# A minibinder for an edge strand and helix of lumazine synthase

An exposed β-strand offers backbone hydrogen bonds that many sequences could satisfy, so recognition also depends on the side chains around it. On bacterial 6,7-dimethyl-8-ribityllumazine synthase, such a strand runs beside a helix, placing aliphatic residues close to amides and charges of both signs. A binder has to cover the nonpolar surface without leaving buried polar groups short of partners.

Target sequence: MAVSNLIQPRSRVFAGKRTFTIVASQFNAPYVQGLVNHLTEELRRLAPHGAITLHQVPGAFEIPVVVRELAAKKKADAIIAMAVILKGRTNHAEHLGRSVTDALQRIAVDHGVPVINTVLCLDNETQARERCLQDKINRGTEAARAAVEIASVMSELRRK

Starting 68-residue minibinder: RPPRFEMTVIMPAAVAPRSARANIRFALASGARDGTSRVEATLRRISGSRDSRDPRDGLMELRIRWFD

A model of the two together, with the target as the first chain:
């Protein structure tokens, strides 16, 4: 019995309006563009009346401060952070990824705005192609599904 | 008359597309793999030096709107 099949995000079209904000790193740009492309395509399918704003930042380290400013405005139903960090000559990629993740989670909780973390720490370009460019296990597509689902959960919790 | 879906991209002027056709191709590559919708794209400068003559200085706003 596969535990992952017990609770699955629903990939259903939401007919109302949703607003999403993406904060994307410019580093490793072709892979991040792949994430954005797949995210946007799936958001158009799942929330066809939605709106997206994309902010580009120099690197993953600059993502949290921008996300914090956007979260404080309370205009997005979900914020999606996107970056690709390739593990290279040093282990600082894991440290950077952990630091960014911790900051994003704190921002989300502090402001009550869902933040979808697609800041990827990947071993090599083969993984980057699989996760960012190809269709089968694309993390941008998965981010869209999570964003629409959590936006619906939050809307329901705030009804009244 | 309102768009079905809308995307706004904030980017440095240095990497922004330079024509209306380039704007549409950039928008489709940035956000769509399906070209069946009617698409409108507009590009405008939203920040930069007051006295800047370098077209690559500042920020640009690309608005992409999909219609039925």
């Amino acid at each position: 019995m596969a535990v992952s099949n017990l609770i699955q995000p629903r990939s259903r079209v939401f007919a109302g309006k949703r607003t999403f904000t993406i904060v994307a790193s410019q580093f490793n740009a072709p892979y991040v563009q792949g994430l954005v492309n797949h995210l946007t395509e799936e958001l158009r399918r799942l929330a066809p009346h939605g709106a997206i704003t994309l902010h580009q930042v120099p690197g993953a380290f600059e993502i949290p401060v921008v996300v914090r400013e956007l979260a404080a405005k309370k205009k997005a139903d979900a914020i999606i952070a996107m970056a690709v960090i390739l593990k290279g000559r040093t282990n600082h990629a894991e440290h950077l990824g952990r630091s960014v993740t911790d900051a994003l989670q704190r921002i989300a909780v502090d402001h009550g705005v869902p933040v979808i973390n697609t800041v990827l720490c990947l071993d090599n370009e083969t993984q980057a192609r699989e996760r960012c460019l190809q269709d089968k296990i694309n993390r941008g597509t998965e981010a869209a599904r999570a964003a629409v689902e959590i936006a619906s959960v939050m809307s329901e919790l705030r009804r009244k | 008359r309102p768009p079905r879906f809308e995307m706004t991209v904030i980017m440095p002027a240095a990497v922004a597309p330079r024509s209306a056709r380039a704007n549409i191709r950039f928008a489709l590559a940035s956000g769509a793999r399906d070209g069946t919708s009617r698409v409108e794209a507009t590009l405008r400068r939203i920040s930069g030096s007051r006295d800047s003559r370098d077209p690559r200085d500042g920020l640009m706003e690309l608005r992409i709107r999909w219609f039925d």

All structures and binding outcomes here are computed predictions, not measurements.

In the starting model, binder Arg4, Glu6, Thr8 and Ile10 pair through their backbones with the target stretch from His49 to Leu54. Binder Phe5 lies among target Leu43, Arg44, Ala47, Pro48, Gly50 and Ile52. Each mutant is made from, and compared with, the best design so far, called the reference.

## The binder helix and chain ends

Under the p.Ser30Tyr swap, interaction with the target is predicted to be essentially unaffected. Ser30, on the binder helix, only grazes target Asn37 and Thr40, whereas the tyrosine rests against target Gln33 and Leu54. The backbone of binder Gly31 also gains a hydrogen bond to target Arg44. The added contact brings no clear benefit, and the starting design remains the reference.

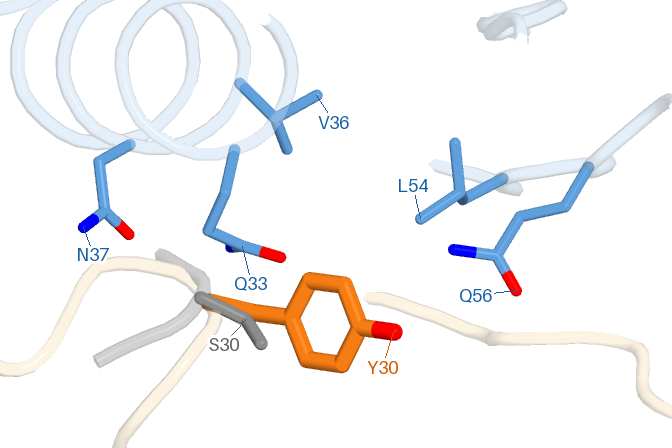
The p.Ser30Tyr swap, with the old side chain gray, the new one orange, and target Gln33, Val36, Asn37, Leu54 and Gln56 blue. Throughout, dashed lines are the polar contacts of just the one model drawn; some don't hold up in repeat predictions, and the text doesn't count them.

With p.Arg1Asp/p.Val15Ile/p.Arg65Ala in place, the binder is predicted to outperform the reference by a wide margin. Binder positions 1, in a loop, and 65, on the third strand, have no lasting target contact before or after. On the helix, Ile15 reaches target Gln26 and Gln56, which the shorter valine does not engage. Binder Ile10 gains a backbone hydrogen bond to target Gln56, binder Ser19 bonds to the same residue, and binder Ala22 settles against target Gln33. Binder Arg33 gives up its packing with target Glu41 and its salt bridge to target Asp135.

The extra carbon at position 15 may help seat this end of the helix, but its effect cannot be separated from the removal of two arginines. All three swaps carry forward as the new reference.

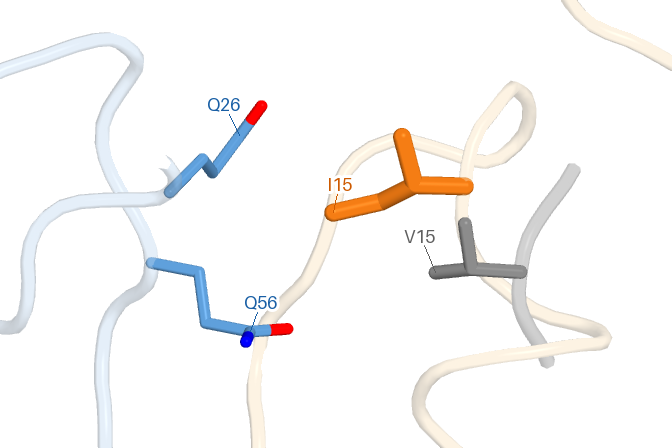
The p.Val15Ile swap beside target Gln26 and Gln56.

## The paired strand and its helical flank

The predicted affinity of the p.Arg4Leu mutant, set against the reference, comes out far behind. Arg4, on the binder's first strand, skims the target loop at Pro48, His49 and Gly50, while leucine sits more firmly against His49. Farther away, binder Ser19 loses its bond to target Gln56, and binder Ala22 and Asn23 both release target Gln33. This suggests that a local gain at the loop can unsettle the binder helix.

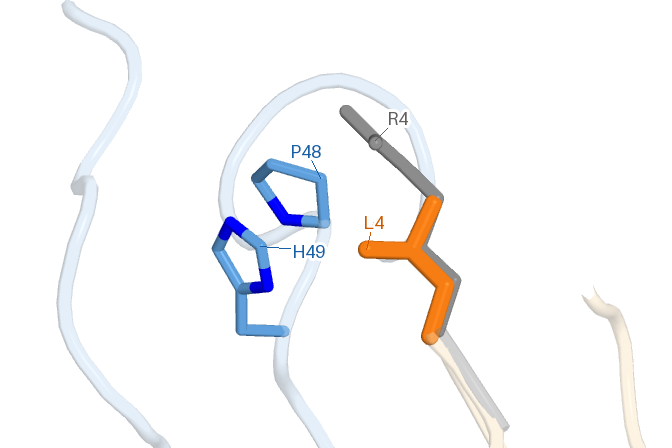
The p.Arg4Leu swap beside target Pro48 and His49.

The binder with p.Arg4Leu/p.Glu6Lys/p.Met7Phe is a much weaker predicted hit than the reference. Here Leu4 only brushes the target loop. Reversing the charge at binder position 6 keeps the backbone bond to target Ile52, but the bond to target Gly50 and the contact with Ala51 disappear. Binder Phe7 covers target Ile52 and Leu54 as methionine does, and binder Ala22 leaves target Gln33. Frayed strand pairing may contribute, although p.Arg4Leu is already very costly alone.

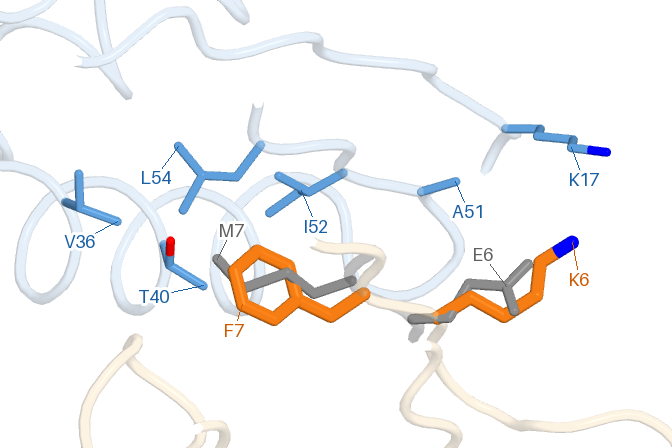
The p.Glu6Lys/p.Met7Phe swaps with target Lys17, Val36, Thr40, Ala51, Ile52 and Leu54.

When introduced into this binder, p.Val9Ile/p.Asn23Thr/p.Gly31Ser impairs predicted binding. Each new residue keeps the old role: Ile9 on the strand meets target Leu54, while on the helix Thr23 bonds to target Gln33 and Ser31 grazes target Arg44. Binder Ser30 gains hydrogen bonds to target Glu41 and Arg44, but binder Met7, Thr8 and Phe26 lose their packing with target Leu54, Thr53 and Thr40, respectively. Looser packing may outweigh the new bonds, though no single swap can be blamed.

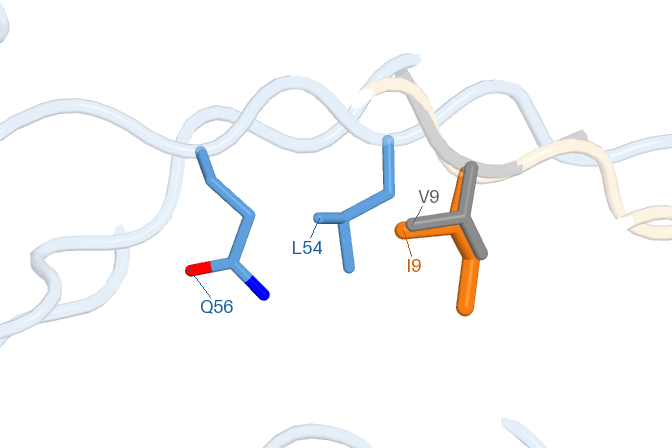
The p.Val9Ile swap beside target Leu54 and Gln56.

## Around target Arg44 and Ile52

Under the p.Asp34Glu swap, interaction with the target is predicted to be strongly disfavoured. Asp34, on the binder helix, forms a salt bridge with target Arg44, and the mutant cannot be placed reliably on the target. Glutamate keeps the charge and adds a methylene, so the reach or flexibility of the side chain probably matters as well as its sign.

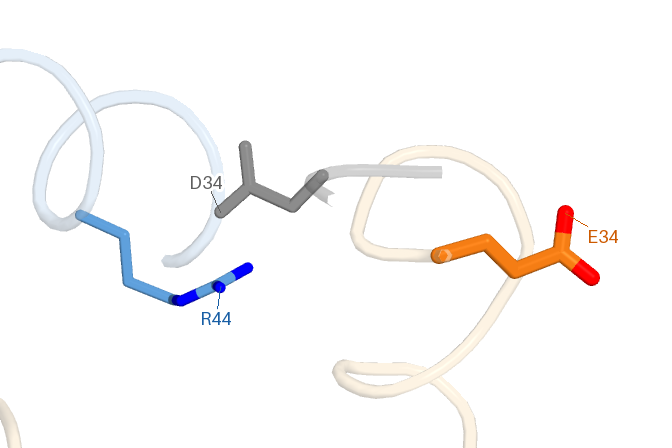
The p.Asp34Glu mutant laid onto the reference pose, beside target Arg44.

With p.Thr8Tyr/p.Gly31Asp/p.Trp66Phe in place, the binder roughly matches the reference in predicted binding. Binder Tyr8 retains the backbone bonds to target Ile52 and Leu54 and the contact with Thr53, consistent with a role carried mainly by the main chain. Binder Asp31 loses glycine's faint contact with target Arg44, while Phe66 on the third strand still offers that arginine an aromatic ring. Binder Phe5 gains target Ala51 and binder Ser30 bonds to target Arg44, but binder Phe26 leaves target Thr40. The swaps appear tolerated as a set and are not carried forward.

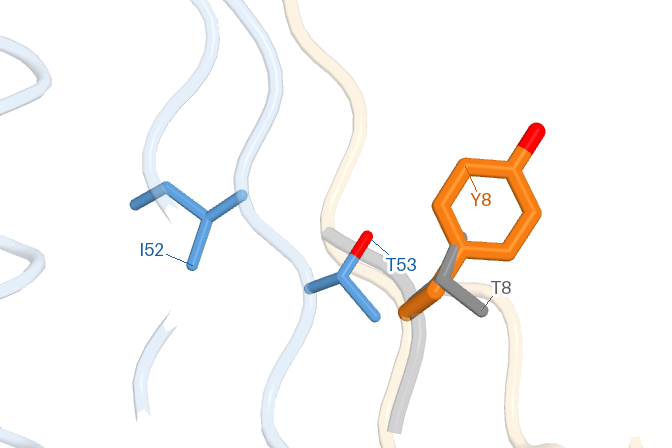
The p.Thr8Tyr swap beside target Ile52 and Thr53.

The computed affinity of the p.Met7Arg mutant comes out far behind that of the reference. Binder Met7 lies against target Ile52 and Leu54, and with arginine there is no dependable model of the complex. A likely cause is the cost of stripping water from a charged group to set it against aliphatic side chains.

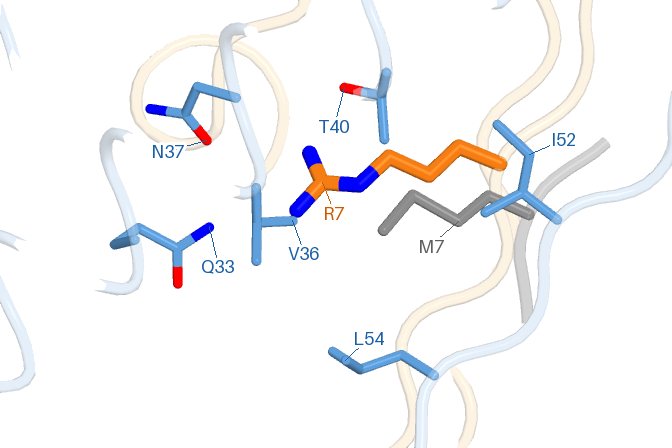
The p.Met7Arg swap with target Gln33, Val36, Asn37, Thr40, Ile52 and Leu54.

## Target Gln33, Gln56 and the supporting binder strands

The binder with p.Met11His/p.Ser30Pro/p.Arg33Val is a much weaker modelled hit than the reference. On the first strand, His11 grazes target Gln56 much as methionine does. On the helix, Pro30 loses a light contact with target Arg44, and Val33 cannot keep the salt bridge that Arg33 makes to target Glu41 in the reference. Binder Arg25 takes over that bridge, but binder Ile15, Ser19 and Ala22 lose their hold on target Gln26, Gln56 and Gln33, respectively. Proline lacks a backbone hydrogen-bond donor and may distort the helix, though it is not tested alone.

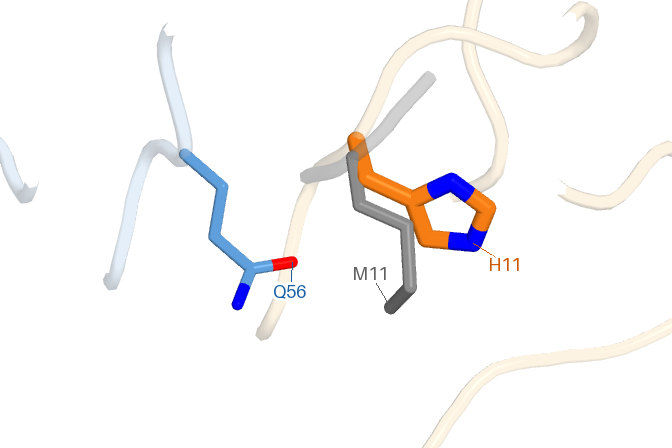
The p.Met11His swap beside target Gln56.

When introduced alone, p.Asn23Thr severely impairs predicted binding. The hydrogen bond from this helix position to target Gln33 disappears, as do the contacts of binder Ser19, Ala22 and Phe26 with target Gln56, Gln33 and Asn37, respectively. A short, β-branched side chain may suit the helix poorly. Threonine does keep the bond in the earlier triple mutant, which falls less far, so its effect seems to depend on the accompanying swaps.

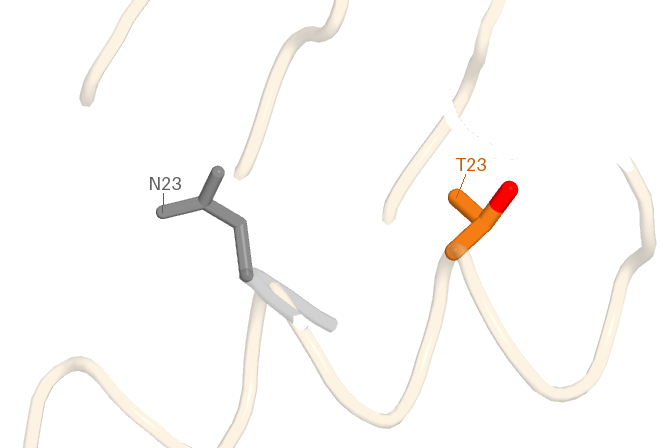
The p.Asn23Thr swap, with the reference binder laid onto the new pose and no target residue near enough to draw.

Under the p.Met60Ala swap, interaction with the target is expected to be strongly disfavoured. Neither residue at this third-strand position makes lasting contact with the target. Even so, binder Ile15, Ser19 and Ala22 lose their respective contacts with target Gln26, Gln56 and Gln33, while the backbones of binder Ala29 and Gly31 gain bonds to target Asn37 and Arg44. Methionine may support the helix from within the binder, filling space that alanine cannot.

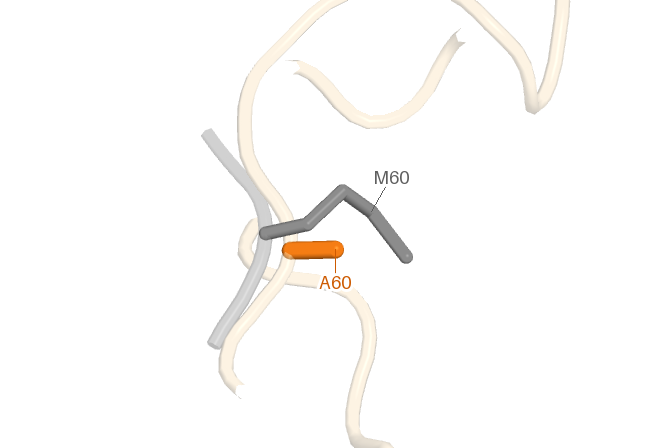
The p.Met60Ala swap, with no target residue near enough to draw.

With p.Arg4His in place, the binder is predicted to underperform the reference badly. Histidine skims target Pro48, His49 and Gly50 just as arginine does, yet binder Ala22 and Asn23 release target Gln33, and binder Phe26 leaves target Thr40. As with leucine, the losses appear along the helix. The local contacts do not explain the preference for arginine.

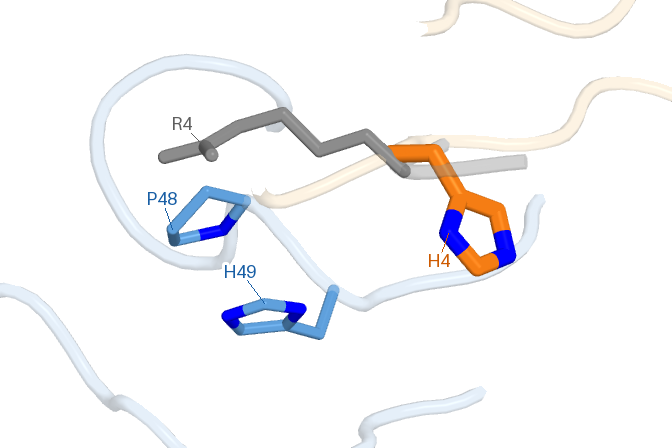
The p.Arg4His swap beside target Pro48 and His49.

The predicted affinity of the p.Val9Ile/p.Ser19Pro/p.Leu59Arg mutant, set against the reference, comes out far behind. No trustworthy bound arrangement emerges. In the reference, binder Val9 meets target Leu54, binder Ser19 bonds to target Gln56, and Leu59 on the third strand has no stable target partner. Proline removes a hydroxyl and constrains the helix, while arginine might disturb the binder's fold, but their shares of the loss are unknown.

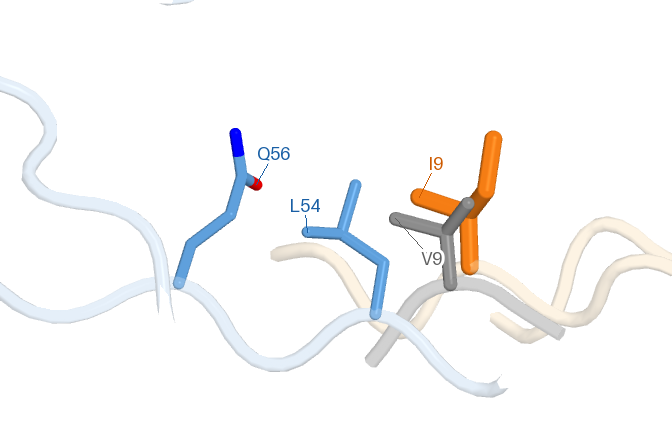
The p.Val9Ile swap in this mutant, with target Leu54 and Gln56.

The binder with p.Asn23Glu is a weaker predicted hit than the reference. Glutamate preserves the hydrogen bond to target Gln33, and binder Ser30 gains one to target Arg44, but binder Ala22 no longer rests against Gln33. The longer, charged side chain may make its bond at a spacing that suits the neighbouring alanine less well.

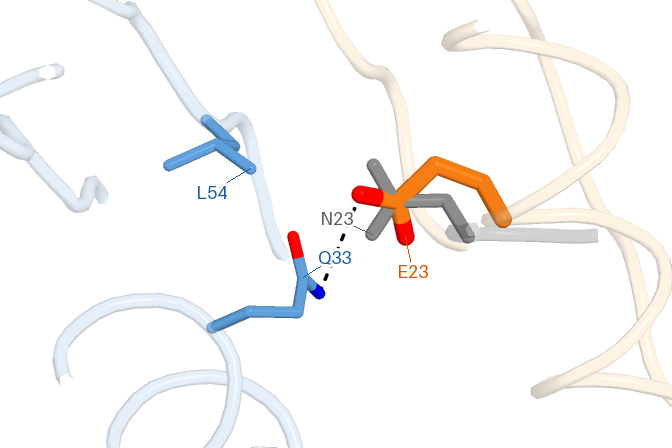
The p.Asn23Glu swap beside target Gln33 and Leu54.

When introduced into this binder, p.Asn23Ser greatly impairs predicted binding. The mutant has no reliable placement, and serine may be too short to reproduce the bond to target Gln33. With threonine and glutamate also behind, the inference is that asparagine's length and neutral amide fit this spot particularly well.

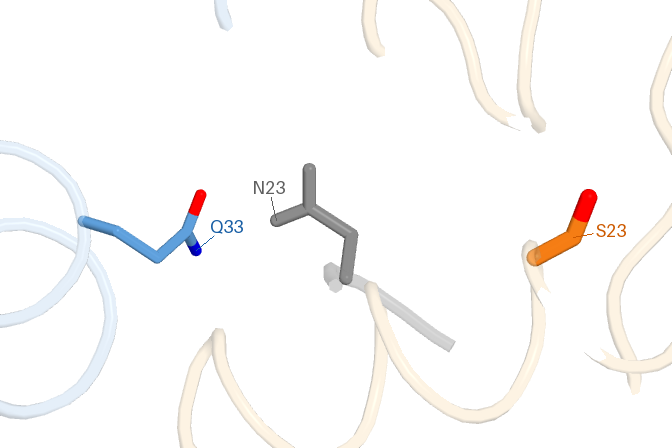
The p.Asn23Ser mutant laid onto the reference pose, beside target Gln33.

## Charge on the binder helix and beside the target loop

Under the p.Arg18Glu swap, interaction with the target is predicted to be strongly favoured. Neither side chain at this helix position has a persistent target contact. Farther along, binder Ser30 gains hydrogen bonds to target Glu41 and Arg44, while binder Met7 loses contact with target Leu54. Both changes also occur in the weaker p.Val9Ile/p.Asn23Thr/p.Gly31Ser mutant, so they do not explain the gain by themselves. The charge reversal may ease repulsion within an arginine-rich binder or improve longer-range electrostatics. This mutant becomes the reference.

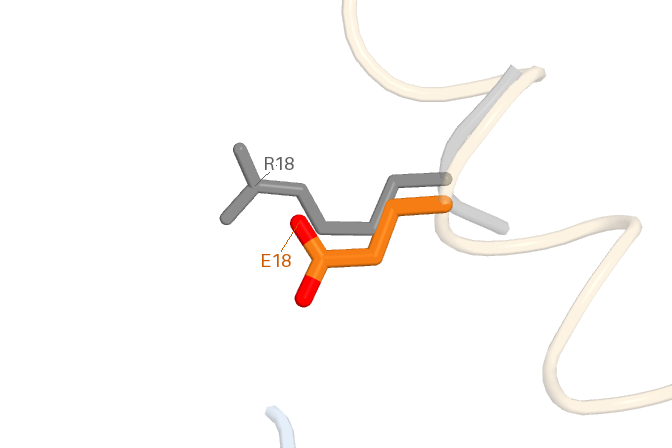
The p.Arg18Glu swap, with no target residue near enough to draw.

With p.Arg4Ala/p.Phe5Asp/p.Ala22Glu in place, the binder is predicted to fall far short of the new reference. Its position on the target is uncertain. Losing binder Arg4 removes a like charge near target Arg44, but Asp5 puts a carboxylate where phenylalanine fills a largely nonpolar pocket, and Glu22 adds bulk and charge where alanine meets target Gln33. Loss of the ring is a plausible cause, although any of the three could contribute.

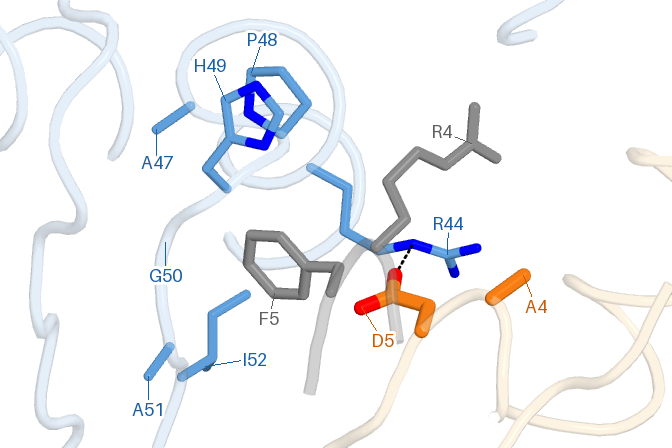
The p.Arg4Ala/p.Phe5Asp swaps with target Arg44 and the stretch from Ala47 to Ile52.

## The whole interface

The best design overall carries p.Arg1Asp/p.Val15Ile/p.Arg18Glu/p.Arg65Ala. It is predicted to bind far better than the start, and its interface is modelled with confidence.

Final sequence: DPPRFEMTVIMPAAIAPESARANIRFALASGARDGTSRVEATLRRISGSRDSRDPRDGLMELRIAWFD

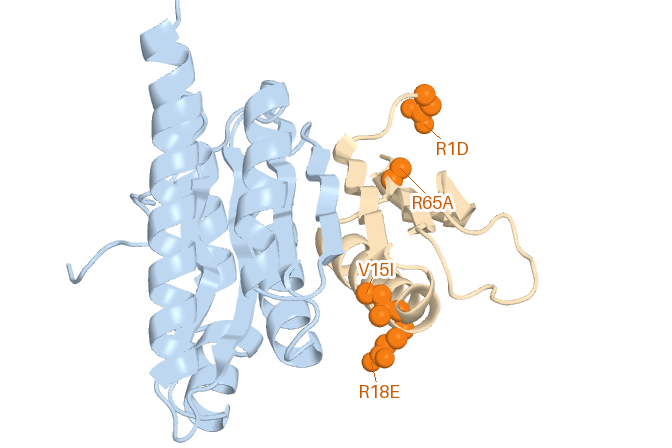
The final complex, with the target pale blue, the binder pale orange and the side chains that differ from the start as orange spheres.

The predictions favour a binder strand whose backbone, at positions 6, 8 and 10, pairs with target Gly50, Ile52, Leu54 and Gln56. Nonpolar side chains accompany that pairing: binder Phe5 fills the pocket between the target's helix and strand, while binder Met7, Val9 and Ile10 cover target Ile52, Leu54 and His55.

Along the binder helix, the favoured pattern is an aliphatic Ile15 against target Gln26 and Gln56, a small polar Ser19 bonding to Gln56, and a compact Ala22 with the Asn23 amide at target Gln33. Binder Phe26 lays its ring across the target helix. Target Glu41 is met by binder Ser30 and Arg33, and target Arg44 by binder Ser30, Thr36, the short carboxylate of Asp34 and an aromatic residue at position 66.

The models argue against a positive charge at binder position 7, a longer acid at 34, and the tested replacements of Arg4, Asn23 and Met60. Prolines in the helix and acids at positions 5 and 22 also look unfavourable, though only combined swaps test them. Both predicted gains remove arginines that lack lasting target contact, which suggests favouring less positive charge away from the interface while keeping the strand and helix seated together.